The starting design is a nanobody that meets its target, an ASCH domain-containing protein from Planctomycetia, mainly through its CDR3 loop. All structures and binding outcomes here are computed predictions, and none has been measured.

Target sequence: MKALSIRQPWAELILLGHKTIEVRSKRTHLRERVFIYAGLNRIEPAEEARIAQEYGIDVNGLPRGVLVGTVKIEGCLPLKEDDSQAACFKITETHGFYAWLLARPERAENLLKPKNQPQPMFFNPF

Starting nanobody: QVQLVESGGGLVQTGGSLRLSCAASGRTSSIYAMGWFRQAPGKEREFVSSIKLRDGSTFYANSVKGRFTISRDNAKNTVYLQMNSLKAEDTAVYYCAALEDPSLPVFYLQFYDYWGQGTQVTVSS

Modelled complex:
Amino acid sequence: MKALSIRQPWAELILLGHKTIEVRSKRTHLRERVFIYAGLNRIEPAEEARIAQEYGIDVNGLPRGVLVGTVKIEGCLPLKEDDSQAACFKITETHGFYAWLLARPERAENLLKPKNQPQPMFFNPF
Amino acid sequence: QVQLVESGGGLVQTGGSLRLSCAASGRTSSIYAMGWFRQAPGKEREFVSSIKLRDGSTFYANSVKGRFTISRDNAKNTVYLQMNSLKAEDTAVYYCAALEDPSLPVFYLQFYDYWGQGTQVTVSS
Repeated sequence: MKALSIRQPWAELILLGHKTIEVRSKRTHLRERVFIYAGLNRIEPAEEARIAQEYGIDVNGLPRGVLVGTVKIEGCLPLKEDDSQAACFKITETHGFYAWLLARPERAENLLKPKNQPQPMFFNPF
Repeated sequence: QVQLVESGGGLVQTGGSLRLSCAASGRTSSIYAMGWFRQAPGKEREFVSSIKLRDGSTFYANSVKGRFTISRDNAKNTVYLQMNSLKAEDTAVYYCAALEDPSLPVFYLQFYDYWGQGTQVTVSS
């Protein structure tokens, strides 16, 4: 099973079922379940604070550098402005961008570190 | 890790020009794009401009198109923002940012991995 690298708190929003699309500048043809790898890097602090407040999340307590769960990639569509709720952020630019459709998130019972070096997008964790 | 250091901010009159610089150090080969964001008092941080380091593709917010020019010097791991025809609404702290993942859109601050400390730009009448 491949892993998809996603920074917190976006990874937590997927696991909670709030974030049902992943916004990317590339198409994907994958239609399979993937691990969610929560990256080590923090996002911009004001955006982190917005998410913490809007969704009631303790962003400082979120796991990082580990496989936090799994999700099914079910599709890939051109990004639209009305995808903002599913993406959990305001979308203003859509040209050349894609919504990767996410379904059936499953939280990990045990937080595992990948054996292989994480990559920015997809990688094989074991 | 990547460190970003901005310079070139200051006080300028309306209609004037400034040139911002952002020097990257550390694991700079991992950087896909570099960009500029700004934050005015009481406002959210917003996209200004970015450049993809490999092909030189440039991107601009509508509010700065035609007035600002982003450029790169890959040999120095540095990007520049030339700001011309400055207006009072351009007053903000300007932050340099770097994006590693080539699959992420360059317009959105939440995708940038590294941030500078910011440099103040003040446009007075």

Numbering is sequential along each chain rather than by an antibody scheme. Early in CDR3, binder D101 forms a salt bridge with target R24, and binder S103 pairs its backbone with that of target S25. Binder P105, F107, Y108 and F111 cover a patch around target F89 and F97. The end of the loop holds target R7 through backbone hydrogen bonds and a salt bridge, while binder L109 and the framework residues R45 and W115 lie against target E44.

Each step makes one replacement in the baseline, the best binder design so far.

## Step 1: position 108

The way I see it, Y to L at position 108 is a predicted loss for binding. The tyrosine rests against target F89, E93 and F97 and hydrogen-bonds to the backbone of target T92 and E93. The variant has no reliable pose, but leucine lacks both ring and hydroxyl, so it probably cannot keep those contacts. Y108 stays.

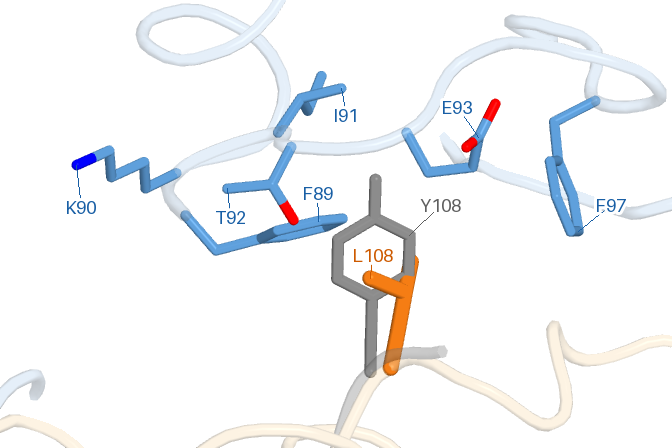
Y to L at position 108, with the old side chain gray, the new one orange, and target residues including F89, E93 and F97 blue. Each close-up shows one of several predicted models, with close polar atoms joined by dashes; the text follows the consensus of the predictions, so the two can differ.

## Step 2: position 113

Between the baseline and the variant with D to K at position 113, the better predicted binder is the baseline. The aspartate forms a salt bridge with target R7. Lysine's placement is uncertain, though a positive charge beside that arginine would plausibly be repelled.

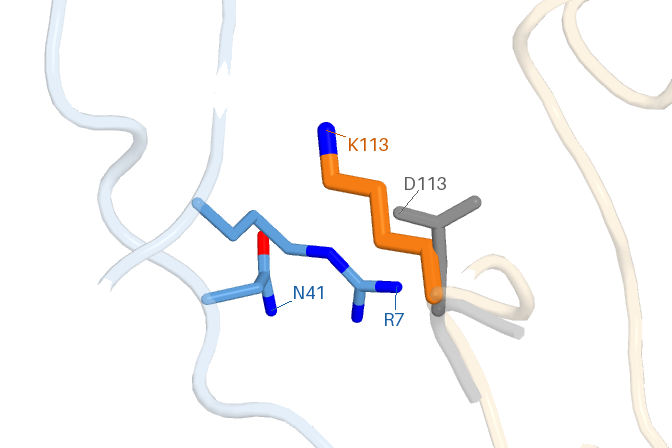
D to K at position 113, beside target R7 and N41.

## Step 3: position 111

F to D at position 111 seems to diminish predicted affinity, so it is dropped. The phenylalanine contacts target F89 while its backbone hydrogen-bonds to target R7. The variant cannot be placed with confidence, but a charged group that prefers water is probably a poor neighbour for the target's ring.

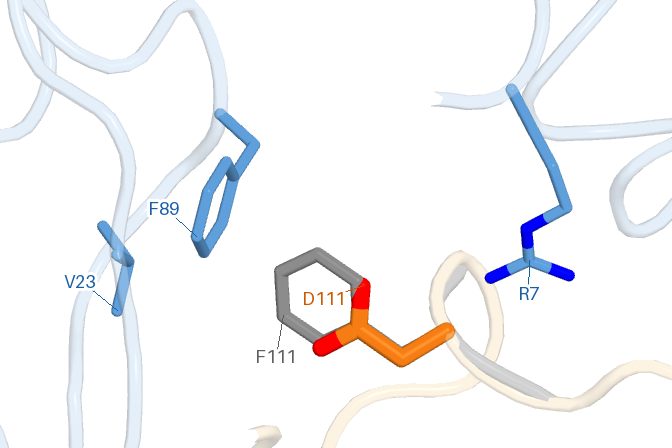
F to D at position 111, laid onto the baseline's pose with target R7, V23 and F89.

## Step 4: position 102

The variant with P to T at position 102 shows essentially unchanged binding in the prediction. Proline's contact is a backbone hydrogen bond to target S25, which threonine could in principle also make, although its pose is too uncertain to tell. The baseline keeps proline.

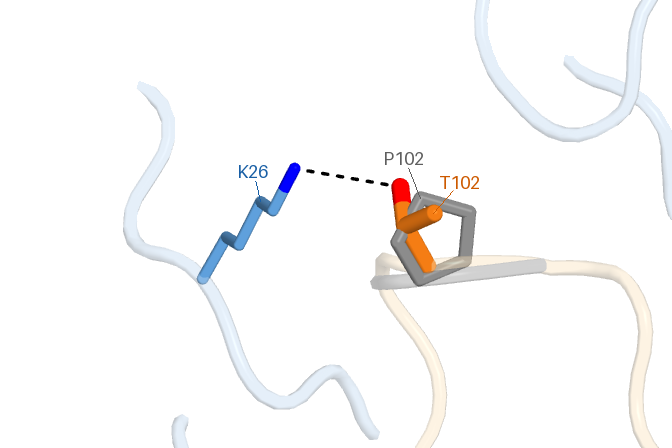
P to T at position 102, near target K26.

## Step 5: position 105

With P to T at position 105, the nanobody is predicted to be a weaker binder than the baseline. Proline nestles against target V23, R24 and F97. No dependable pose emerges for threonine, which may give up both that nonpolar fit and the ring's restraint on the loop. P105 is retained.

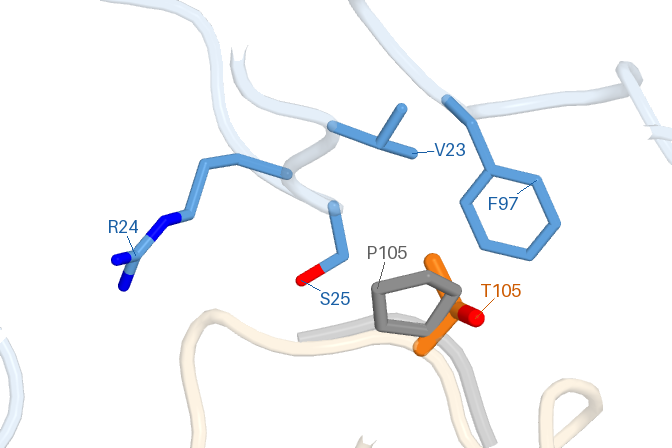
P to T at position 105, among target V23, R24, S25 and F97.

## Step 6: position 113

As I read the prediction, D to N at position 113 is a non-event for binding, and the baseline stands. Asparagine's contacts are unresolved, but a neutral amide cannot keep aspartate's salt bridge to target R7. This suggests that lysine's trouble in step 2 comes from its positive charge or length more than from the missing bridge.

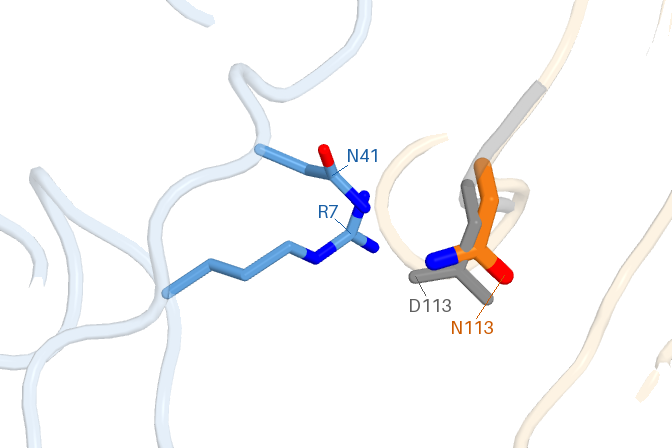
D to N at position 113, with target R7 and N41.

## Step 7: position 101

Of the baseline and the variant with D to F at position 101, the baseline is expected to bind better. Aspartate pairs with target R24 and touches target P120. The variant's pose is unreliable, but trading a small counter-charge for a bulky ring is a likely cause. D101 remains.

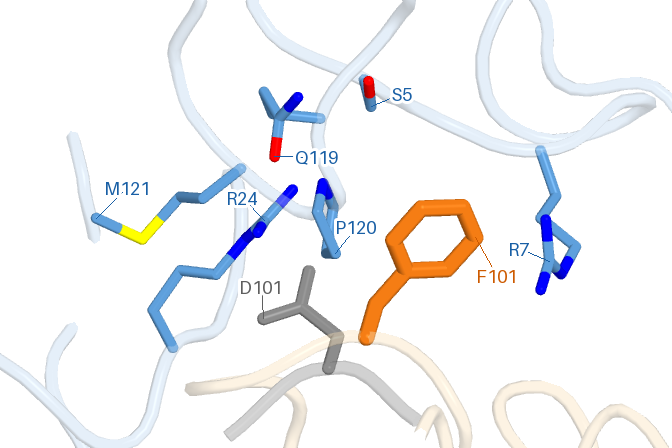
D to F at position 101, with target residues including R7, R24 and P120.

## Step 8: position 109

L to W at position 109 seems to enhance predicted affinity greatly, and the variant becomes the baseline. Leucine lies against target E44, whereas tryptophan reaches both E44 and E47. Glutamates have nonpolar stems beneath their charged tips, and the broad indole may cover more of that surface.

Other contacts shift too. Binder P102 now touches target P120, while binder Q110 loses its backbone hydrogen bond to target R7 and its packing with target W10 and F89.

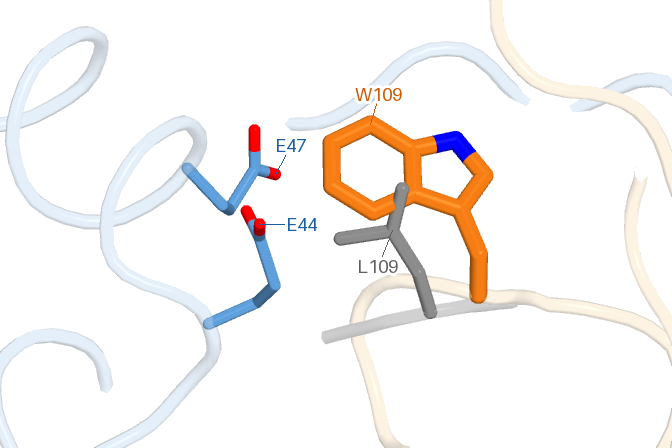
L to W at position 109, against target E44 and E47.

## Step 9: position 102

The variant with P to W at position 102 shows better predicted binding and is carried forward, with W109, as the baseline. Proline touches target P120, and tryptophan extends that contact to target K26 and M121. Since threonine makes little difference on the earlier baseline, the benefit probably comes from the large ring's reach rather than from removing proline.

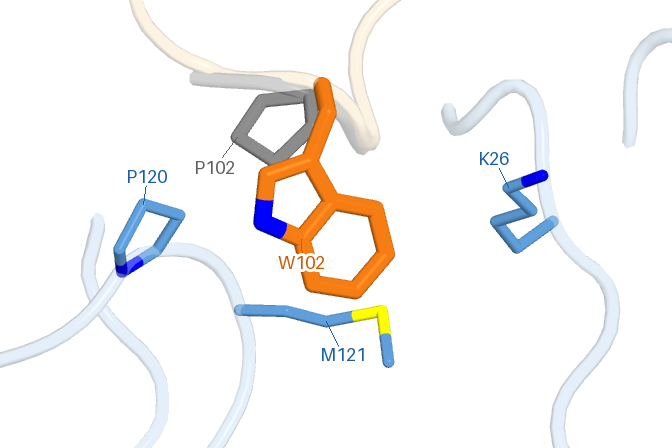
P to W at position 102, with target K26, P120 and M121.

## Step 10: position 107

With F to Y at position 107, the nanobody is a far weaker predicted binder than the baseline. Both rings sit against target E93 and F97, so the contacts do not explain the drop. Even an added hydroxyl can matter greatly, and F107 stays.

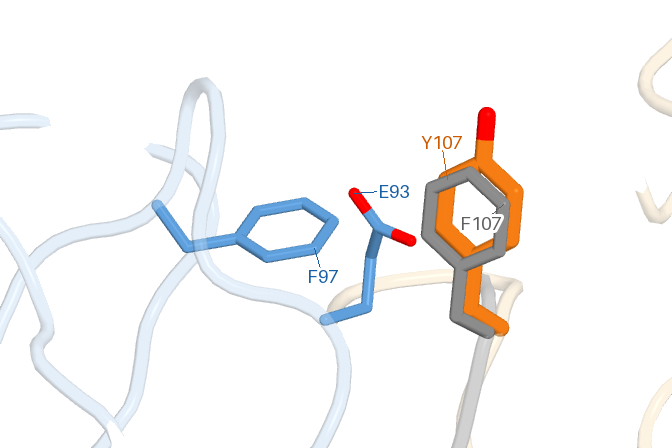
F to Y at position 107, beside target E93 and F97.

## Step 11: position 101

To my eye, D to F at position 101, now made alongside W102 and W109, is a large predicted loss for binding. Aspartate still bridges to target R24 and touches target P120, and phenylalanine again yields no trustworthy pose. Losses on both baselines suggest that this spot suits the small acid, which is kept.

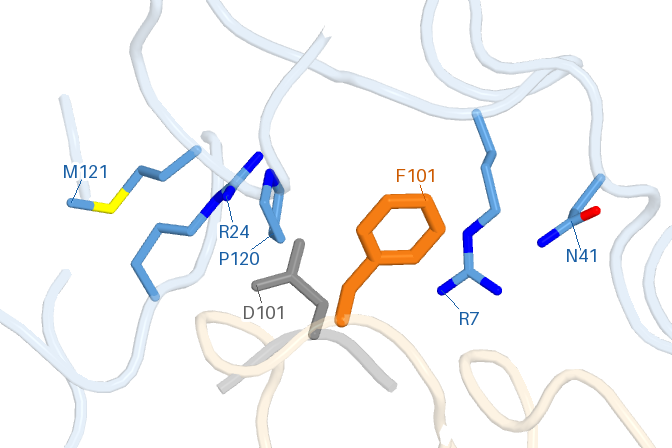
D to F at position 101, with target residues including R24, P120 and M121.

## Step 12: position 113

Between the current baseline and its variant with D to N at position 113, neither is the clearly better predicted binder. The salt bridge to target R7 disappears, and asparagine only grazes target R7 and N41. As in step 6, the bridge appears dispensable, and the baseline is unchanged.

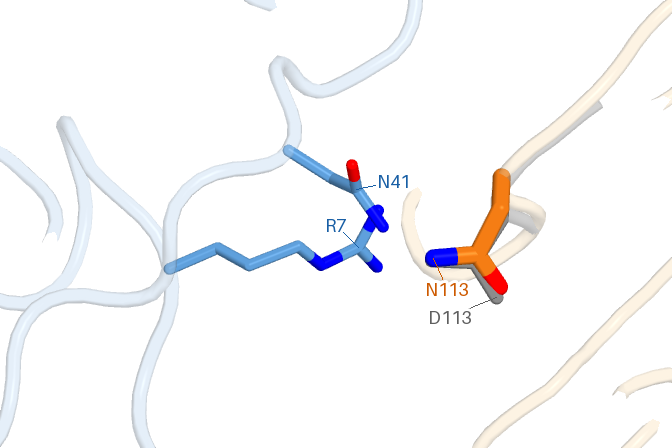
D to N at position 113, near target R7 and N41.

## Step 13: position 113

D to E at position 113 seems to leave predicted affinity intact. Glutamate keeps the negative charge but is one carbon longer, and it leans on target R7 without forming aspartate's salt bridge. Exact pairing apparently matters little here, and D113 remains.

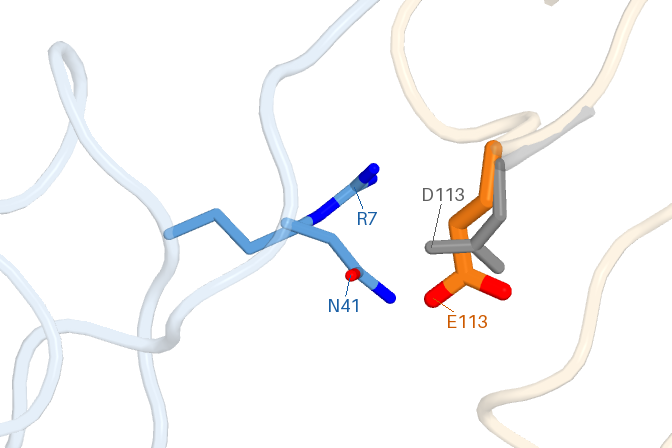
D to E at position 113, alongside target R7 and N41.

## Step 14: position 110

The variant with Q to Y at position 110 shows much poorer computed binding and is set aside. In this baseline, glutamine lies against target E47. Tyrosine cannot be positioned reliably, so crowding by its larger, stiffer side chain is only a guess at the cause.

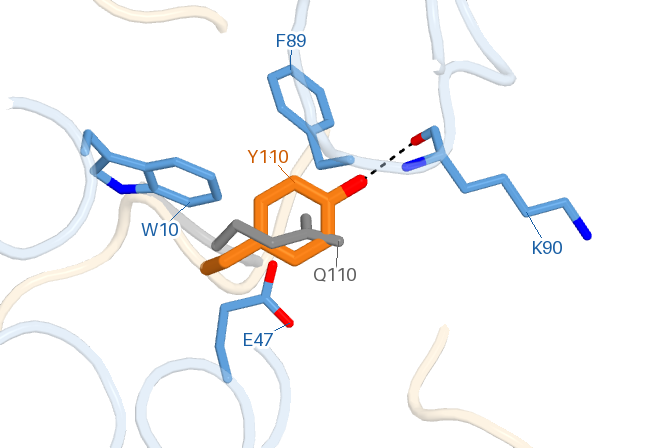
Q to Y at position 110, among target W10, E47, F89 and K90.

## Step 15: position 104

With L to K at position 104, the nanobody is modelled as a weaker binder than the baseline. Leucine rests on target R24. Lysine keeps that contact and adds a salt bridge to target E22 and a hydrogen bond to the backbone of target V23, but it also brings its positive charge close to R24. Repulsion and the cost of shedding water may outweigh the new bonds, and L104 is kept.

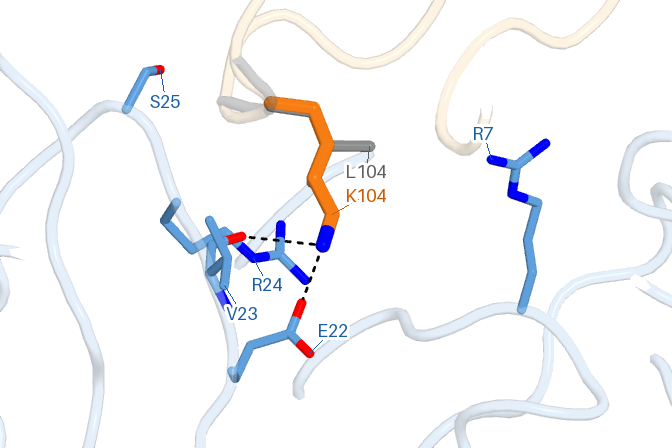
L to K at position 104, with target residues including E22, V23 and R24.

## Step 16: position 111

The way I see it, F to L at position 111 is a large predicted gain for binding, and it joins the baseline. Like phenylalanine, leucine contacts target F89 and hydrogen-bonds through its backbone to target R7. Elsewhere, the binder's own E44 gains a salt bridge to target K90, binder R45 settles against target E44, and binder Q110 regains contact with target W10.

A smaller side chain may let these neighbours seat better. The loss with aspartate in step 3 suggests that it also needs to be nonpolar.

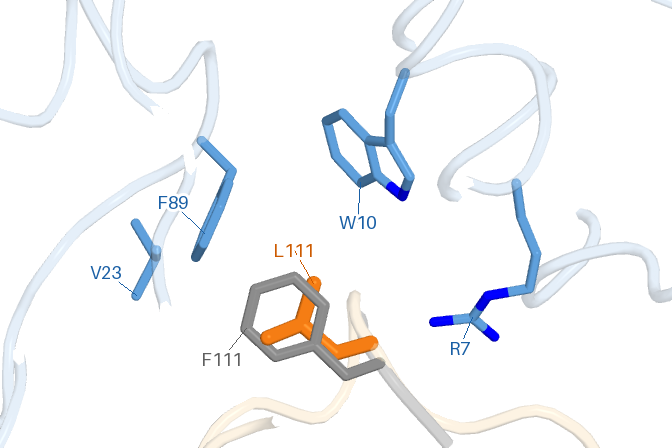
F to L at position 111, with target R7, W10, V23 and F89.

## The resulting design

The best design overall carries L to W at position 109, P to W at position 102 and F to L at position 111. It is predicted to bind far better than the starting nanobody, and its interface is modelled with confidence.

Final nanobody: QVQLVESGGGLVQTGGSLRLSCAASGRTSSIYAMGWFRQAPGKEREFVSSIKLRDGSTFYANSVKGRFTISRDNAKNTVYLQMNSLKAEDTAVYYCAALEDWSLPVFYWQLYDYWGQGTQVTVSS

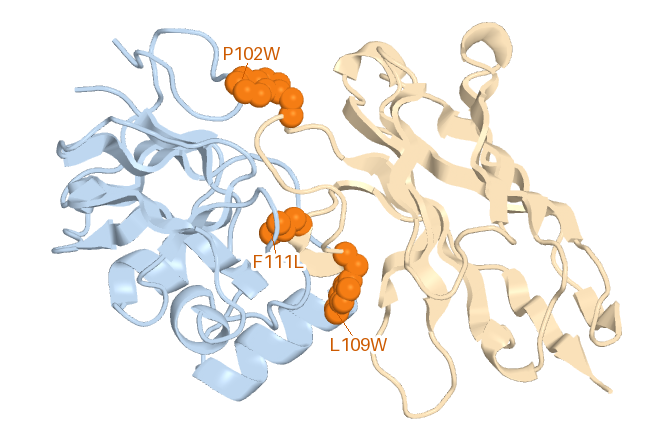
The whole final complex, with the target pale blue, the binder pale orange and the side chains that differ from the start as orange spheres.

## What this target wants

The predictions favor broad rings at two places in CDR3: W102 against target K26, P120 and M121, and W109 against target E44 and E47. At position 111 they favor a moderately sized nonpolar side chain, leucine, beside target F89.

They also favor keeping acidic D101 and nonpolar L104 at target R24, along with P105, F107 and Y108 around target V23, F89, E93 and F97. Binder S103, Y112, R45 and W115 contact the target in both the starting and final designs, though no replacement tests them. Position 113 is more forgiving, accepting D, E or N.

The replacements to avoid, by these predictions, are lysine near the target's arginines at binder positions 104 and 113, phenylalanine at 101, threonine at 105, tyrosine at 107 or 110, leucine at 108 and aspartate at 111. Added bulk appears to help where it reaches more target surface while sparing these established contacts.